# A nanobody against a HypC/HybG/HupF family chaperone

The surface covered by this nanobody combines exposed phenylalanines, a glycine-containing loop and a rim of charged side chains on short strands and turns. It belongs to a HypC/HybG/HupF family hydrogenase formation chaperone from the DPANN group.

Target sequence: MCFAIPGKVVEINNEDVTVDYQIEKRKVKNFLQLKIGDYVIVQGGFVIKKIPEKEALEALELITEN

Starting binder: QVQLQESGGGLVQAGGSLRVSCAASGRTSSIELVAWFRQAPGKEREFLAAMYSDGSTYYGDSVRGRFTISRDYAKNSVDLQLDGLRPEDTAVYYCAANVKLDWSPGGTSRSYWGQGTQVTVSS

In silico complex, binder last:
Amino acid sequence: MCFAIPGKVVEINNEDVTVDYQIEKRKVKNFLQLKIGDYVIVQGGFVIKKIPEKEALEALELITEN
Amino acid sequence: QVQLQESGGGLVQAGGSLRVSCAASGRTSSIELVAWFRQAPGKEREFLAAMYSDGSTYYGDSVRGRFTISRDYAKNSVDLQLDGLRPEDTAVYYCAANVKLDWSPGGTSRSYWGQGTQVTVSS
Repeated sequence: MCFAIPGKVVEINNEDVTVDYQIEKRKVKNFLQLKIGDYVIVQGGFVIKKIPEKEALEALELITEN
Repeated sequence: QVQLQESGGGLVQAGGSLRVSCAASGRTSSIELVAWFRQAPGKEREFLAAMYSDGSTYYGDSVRGRFTISRDYAKNSVDLQLDGLRPEDTAVYYCAANVKLDWSPGGTSRSYWGQGTQVTVSS
């Protein structure tokens, strides 16, 4: 079973965004309209979707407990 | 500069197939990543599939197994084969390209979008 790990957008520089996973930050490509504080799913080095904060926090809580 | 033009949309009955194409023009050698998205009325834009210049492919969960991304070198396009279509697949299909603007590590990139092609699936 694989979880898609949500990350939080902490920096936006044109079409590149920095996503914070707590233990590390990643700079990835972005096609979508994002703002700082958004939670996102990344695959293959780019943002594939934005997810609601509630959903992201629930997923992160589950991952952190394990 | 890069210009993208989608084509291949249309009306099809459920269970049918369509092939949508994303033709690129301009400075296409700088394209690093091409992705397909779709947007149905009242919904957010949804990731479908993407292909990097090295041929690596990625698929969204909702379309895995039904849609296939490929490159057509003769047409200089990135195509998405849509099989097993259902009414829920009705949407405007958009392609987007990420173009690398400089070669330094972590260098600047720019995204370009096509205008979209309508796919309508009747029951």

Numbering runs sequentially along each chain, without an antibody scheme. All structures and effects on binding come from computational modelling, not from measurement. Each step mutates the binder and compares it with the reference, the best design so far.

## The aromatic patch and its rim

Step 1 combines Y58F in CDR2 with G106W in CDR3. Y58 rests on target G44, and the G106 backbone hydrogen-bonds to target K27. Compared with the reference, this binder shows a loss of predicted affinity. F58 lies against target Q43 and F46, while W106 only grazes K27. The tryptophan may cost a hydrogen bond without gaining useful packing, although Y58F could also contribute.

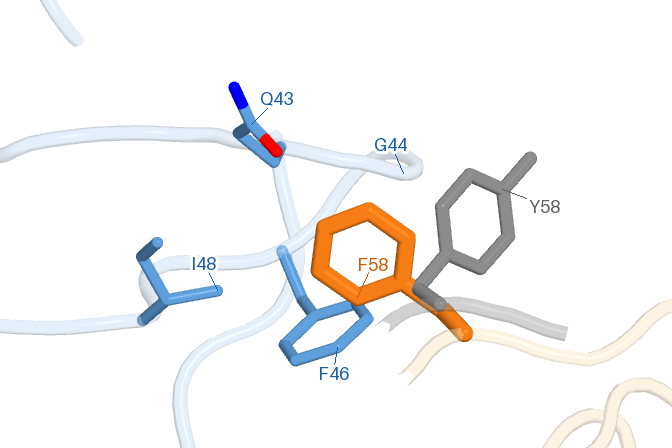
Y58F near target Q43, G44, F46 and I48, with the old side chain gray, the new one orange and target residues blue. The close-ups each come from a single predicted structure, whose polar contacts are dashed; the text counts only contacts that most of the models share.

Step 2 makes L33M in CDR1 and N98W in CDR3. Both original residues contact target K29 and F31, and L33 also reaches F46. The predicted change in binding is a decrease. The model finds no reliable placement for the binder, so new contacts are unknown. A bulky indole may crowd the site, or methionine may fit less well than leucine.

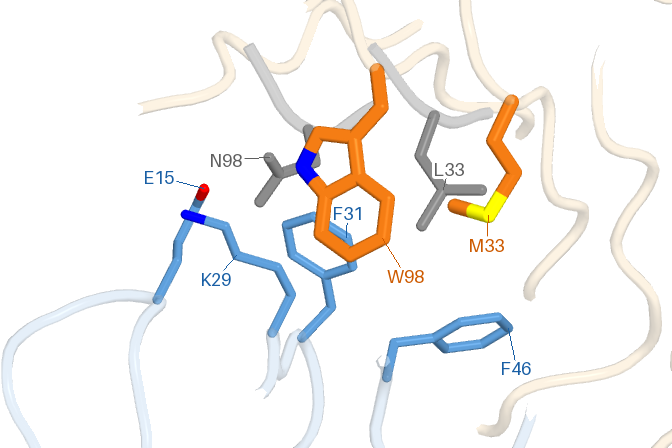
N98W and L33M beside target E15, K29, F31 and F46.

Step 3 introduces S109K and S111G in CDR3. S109 hydrogen-bonds to target D16, and S111 touches target E15 and F31. The variant's modelled interaction is far weaker than the reference's, and its position is uncertain. Lysine might seem suited to an acidic rim, but it may be too long to replace serine's close hydrogen bond, while glycine may loosen the loop.

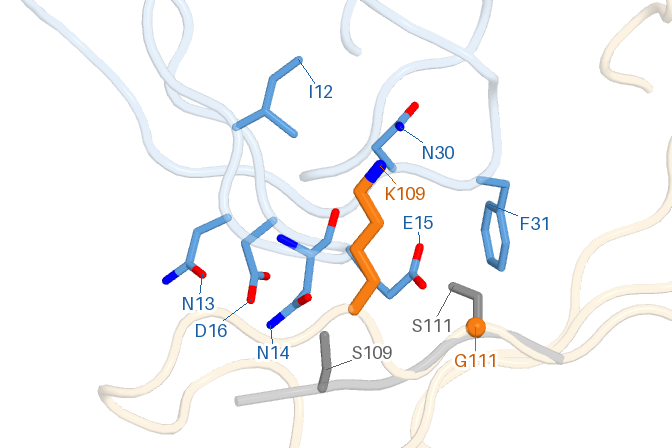
S109K and S111G overlaid on the earlier pose, near target E15, D16 and F31.

Step 4 pairs E32P in CDR1 with Y52F in CDR2. E32 forms a salt bridge with target K29. Y52 lies against target G44 and F46 and hydrogen-bonds to the G44 backbone. Predicted binding is much weaker, with no dependable pose. Each mutation removes a polar partner for the target, and either loss could matter.

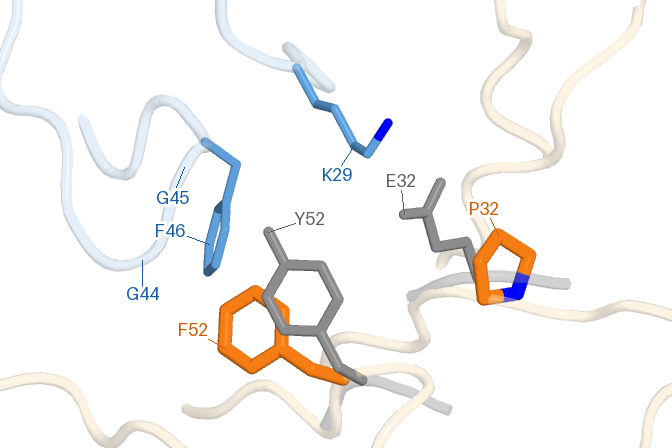
Y52F and E32P overlaid on the earlier pose, with target K29, G44, G45 and F46.

Step 5 tries Y58L with R110V in CDR3. Y58 contacts target G44, whereas R110 only brushes target E15. The computed result is far weaker binding, without a settled orientation. Leucine may cover the glycine loop less well than a flat ring, and valine removes a positive charge near the acidic rim.

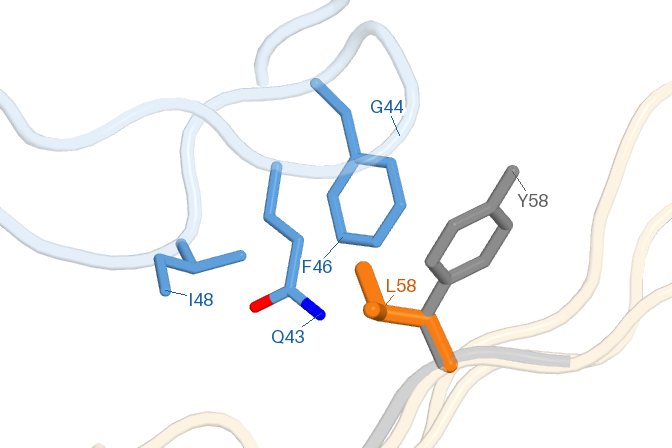
Y58L overlaid on the earlier pose, near target Q43, G44, F46 and I48.

Step 6 brings together L33T and A96P. L33 meets target K29, F31 and F46, and A96, at the base of CDR3, touches F31. These mutations are expected to reduce affinity sharply, and the complex is poorly defined. Threonine offers the rings less hydrophobic surface, and proline may distort the supporting strand.

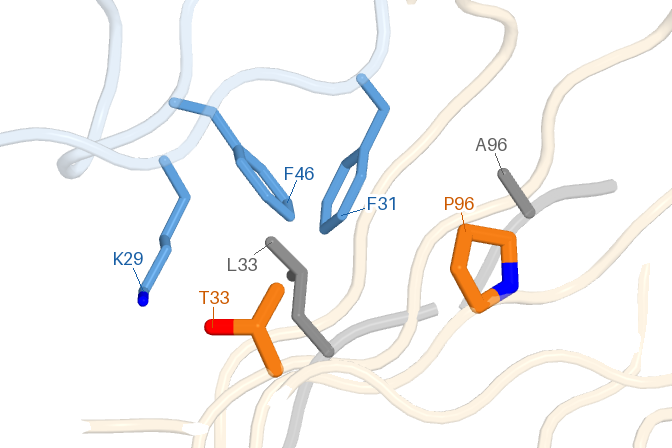
L33T and A96P beside target K29, F31 and F46.

Step 7 combines Y52F with S56T in CDR2. Y52 hydrogen-bonds to the target's G44 backbone, while S56 has no persistent contact. Against the reference, the binder shows a large loss of predicted affinity and cannot be placed reliably. Since Y52F now accompanies a mild change away from the contacts, the missing hydroxyl is the likelier cause.

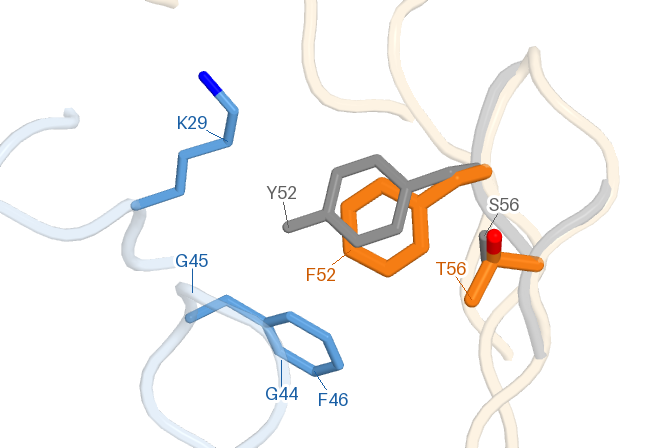
Y52F and S56T overlaid on the earlier pose, near target K29, G44 and F46.

## CDR3, the acidic turn and neighboring contacts

Step 8 makes S30G in CDR1 and N98H. S30 has no regular partner, and N98 sits against target K29 and F31. The predicted change in binding is an increase, and this variant becomes the reference. G30 remains out of steady contact, while H98 keeps the packing and adds a hydrogen bond to target D16. A compact, polar ring plausibly suits this boundary between aromatic and acidic surface, although S30G may help indirectly.

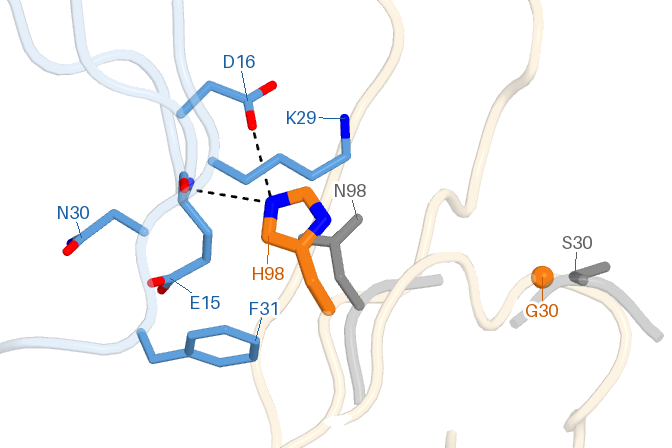
N98H and S30G, with target E15, D16, K29, N30 and F31.

Step 9 introduces A35V in CDR1 and S109H. A35 touches target F31, and S109 now only skims target N14, E15 and D16. The modelled interaction is weaker than the reference's. V35 still meets F31, and H109 grazes target E15 and K29. Binder framework residues E44 and R45 gain contacts, but the H98 bond to target D16 and the S111 bond to the target's N30 backbone disappear. The larger side chains may shift the whole binder.

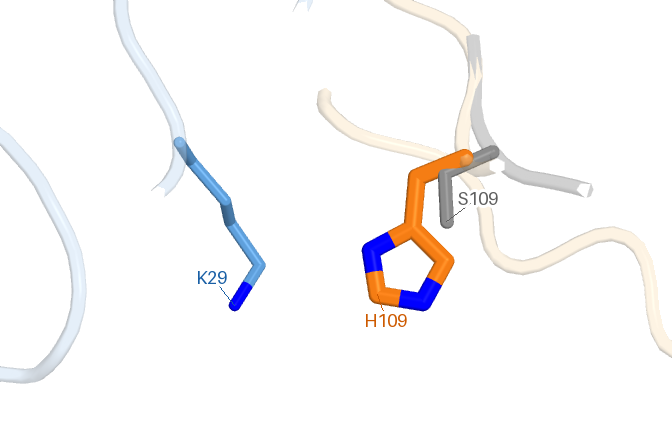
S109H near target K29, with the old binder overlaid on the new pose.

Step 10 pairs L33V with Y59G in CDR2. L33 contacts target F31 and F46, while Y59 has only marginal contact with target Q43. Predicted binding is far weaker, and no trustworthy pose emerges. Valine may be too short to span the two rings, and losing Y59 may destabilize the binder's own fold.

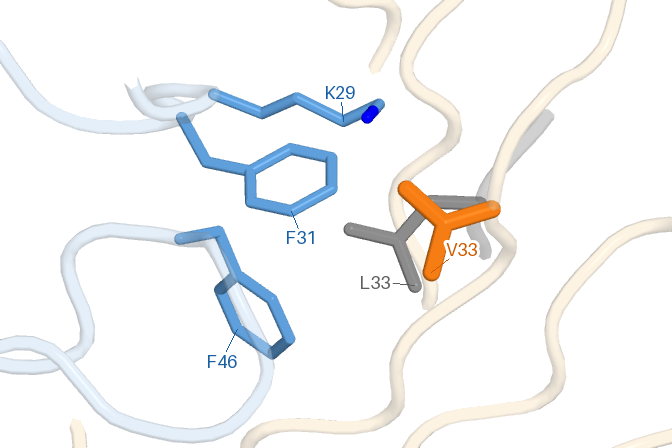
L33V beside target K29, F31 and F46.

Step 11 makes P105R and G106W, at CDR3 positions that have no lasting target contact in the current reference. The computed result is tighter binding, and both mutations are carried forward. R105 finds no steady partner, but W106 spreads over target N13, D16, V17 and K27. The G107 backbone now hydrogen-bonds to target N14 and D16, and the S109 backbone to that of target E15. G106W also appeared in step 1, so context seems to matter: removing the proline, or having H98 in place, may let the indole settle.

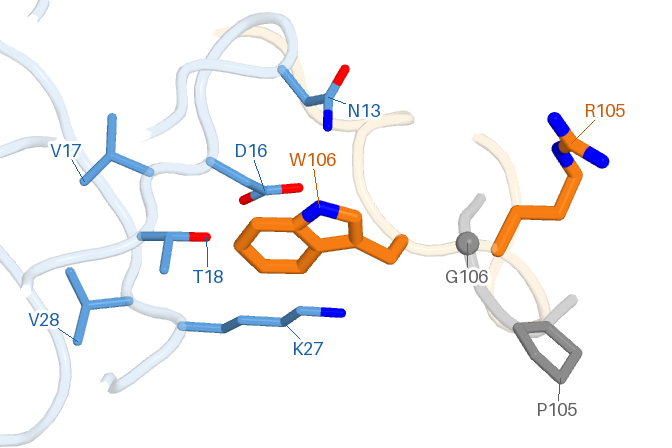
G106W and P105R, with target N13, D16, V17, T18 and K27.

Step 12 combines S53T in CDR2 with T108S in CDR3. S53 makes no sustained contact, and T108 lightly touches target N14 and D16. The pair is expected to boost affinity, giving a new reference. T53 gains no steady contact, but the S108 and S109 backbones now hydrogen-bond to target D16, and Y58 reaches target Q43. Several hydrogen bonds are lost, including that from H98 to target D16, so that bond appears dispensable. Removing the methyl group at 108 may let the loop sit closer, though neither mutation is tested alone.

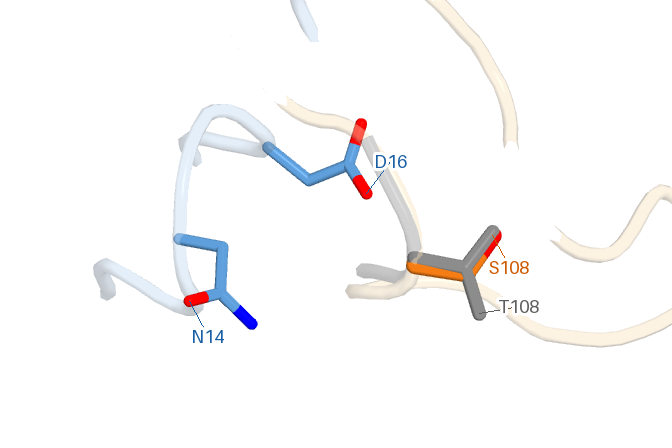
T108S beside target N14 and D16.

## The glycine loop, the rings and the CDR3 backbone

Step 13 tries L33V with G107I. L33 lies across target F31 and F46, and the G107 backbone bonds to target N14 and D16. Relative to the reference, the binder shows a large loss of predicted affinity, with no clear docking position. Valine may again fall short, and isoleucine may prevent a backbone shape that glycine allows.

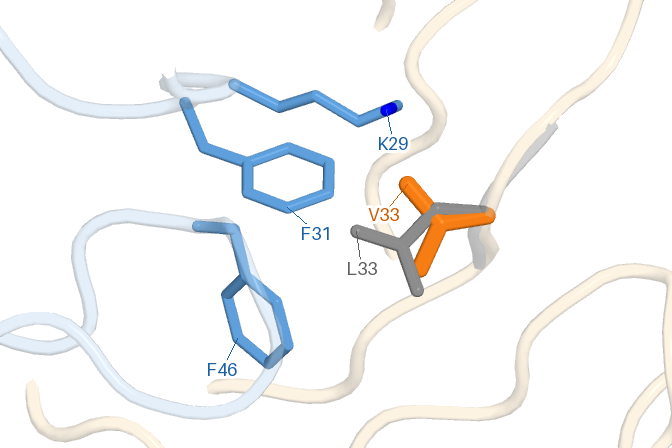
L33V overlaid on the earlier pose, with target K29, F31 and F46.

Step 14 makes Y52Q and G107L. Y52 contacts target K29, G44 and F46 and bonds to the G44 backbone, while G107 holds target N14 and D16. The predicted change in binding is a large decrease, and the pose is unreliable. Glutamine can hydrogen-bond but lacks a ring, so position 52 may need both features. Replacing G107 could equally explain the result.

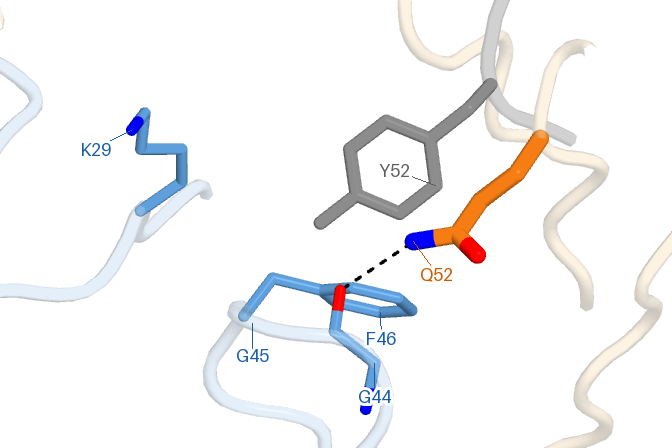
Y52Q beside target K29, G44, G45 and F46.

Step 15 pairs Y58L with S109F. Y58 covers target Q43, G44 and F46, and S109 hydrogen-bonds to target E15 and D16. The modelled interaction is far weaker than the reference's, leaving the new contacts uncertain. Phenylalanine lacks serine's hydroxyl and probably crowds the turn, while leucine again removes the ring at 58.

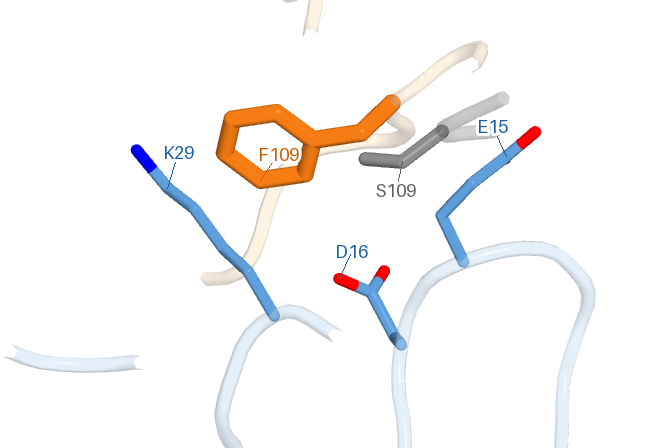
S109F near target E15, D16 and K29.

Step 16 introduces A50M in CDR2 and H98A. A50 touches target F46. H98 rests on target K29 and F31 and now bonds to the target's E15 backbone. Predicted binding is much weaker, without a convincing pose. Methionine may overfill the space beside F46, while alanine may leave a gap beside F31.

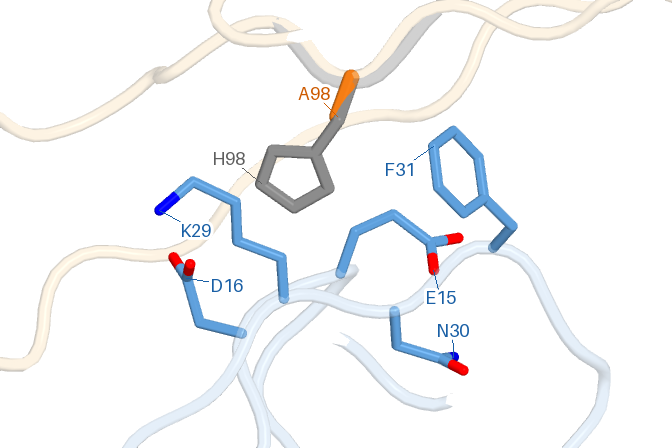
H98A overlaid on the earlier pose, near target E15, D16, K29 and F31.

## The strand surface beside the turn

Step 17 combines W106P with R110K. W106 covers target E11, N13, D16, V17 and K27, and R110 leans on target N14. The computed result is weaker binding. P106 only grazes target N13, and K110 scarcely reaches target E15. Backbone bonds from binder residues 107–109 to target E15 and D16 are lost, although H98 and W113 regain hydrogen bonds. The indole probably both supplies packing and steadies the loop, but R110K may share responsibility.

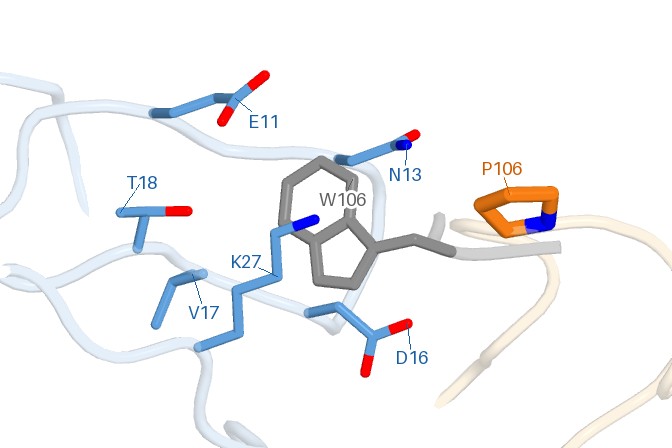
W106P beside target E11, N13, D16, V17, T18 and K27.

Step 18 makes Y58F and W106Y. Y58 contacts target Q43, G44 and F46, and W106 spans the surface from target E11 to K27. These mutations are expected to leave affinity about the same, and the reference is retained. F58 keeps target G44 and F46, while Y106 keeps target N13, D16 and K27. Aromatic rings seem sufficient at both positions, even with less coverage.

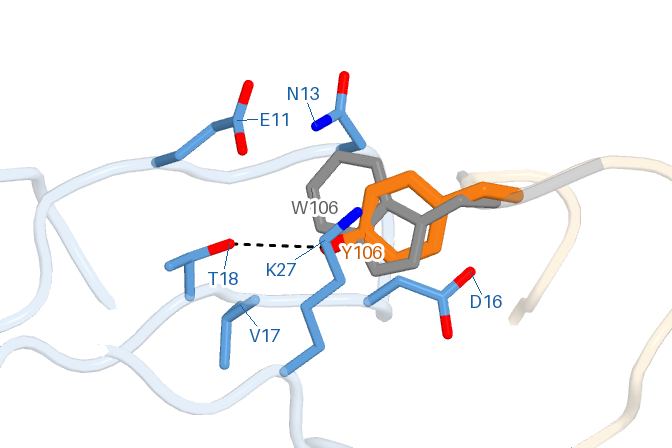
W106Y beside target E11, N13, D16, V17, T18 and K27.

## The whole interface

The best design is that of step 12, carrying S30G, S53T, N98H, P105R, G106W and T108S. Its predicted binding is far better than that of the starting binder, and its interface is modelled with confidence.

Final binder: QVQLQESGGGLVQAGGSLRVSCAASGRTSGIELVAWFRQAPGKEREFLAAMYTDGSTYYGDSVRGRFTISRDYAKNSVDLQLDGLRPEDTAVYYCAAHVKLDWSRWGSSRSYWGQGTQVTVSS

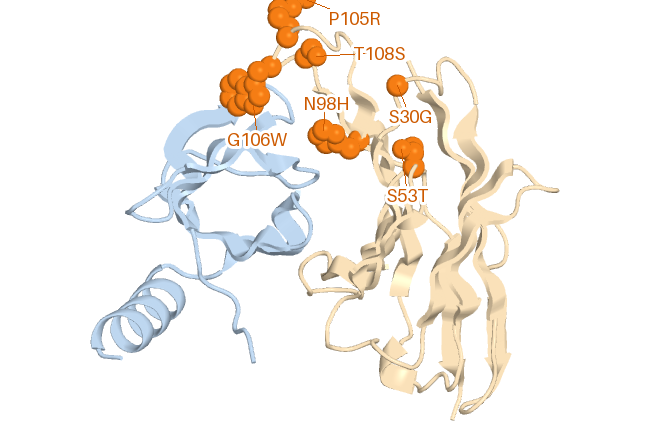
The final complex, with the target pale blue, the binder pale orange and side chains that differ from the start as orange spheres.

The predictions favor a close hydrophobic fit around target F31 and F46. The binder supplies it with L33, small alanines at 35, 50 and 96, and framework F37, F47 and W113. At target G44, they favor tyrosine at binder position 52, apparently for both ring and hydroxyl, and tyrosine or phenylalanine at 58.

Toward the acidic turn, the models favor histidine at binder position 98, a large aromatic at 106 following R105, and small residues at 107–109 that present their backbone to target N14, E15 and D16.

Because every mutation came with a partner, the cautions are inferences. The predictions argue against replacing L33 or Y52, placing leucine at 58 or proline at 96 or 106, and adding bulk at 35, 50, 107 or 109.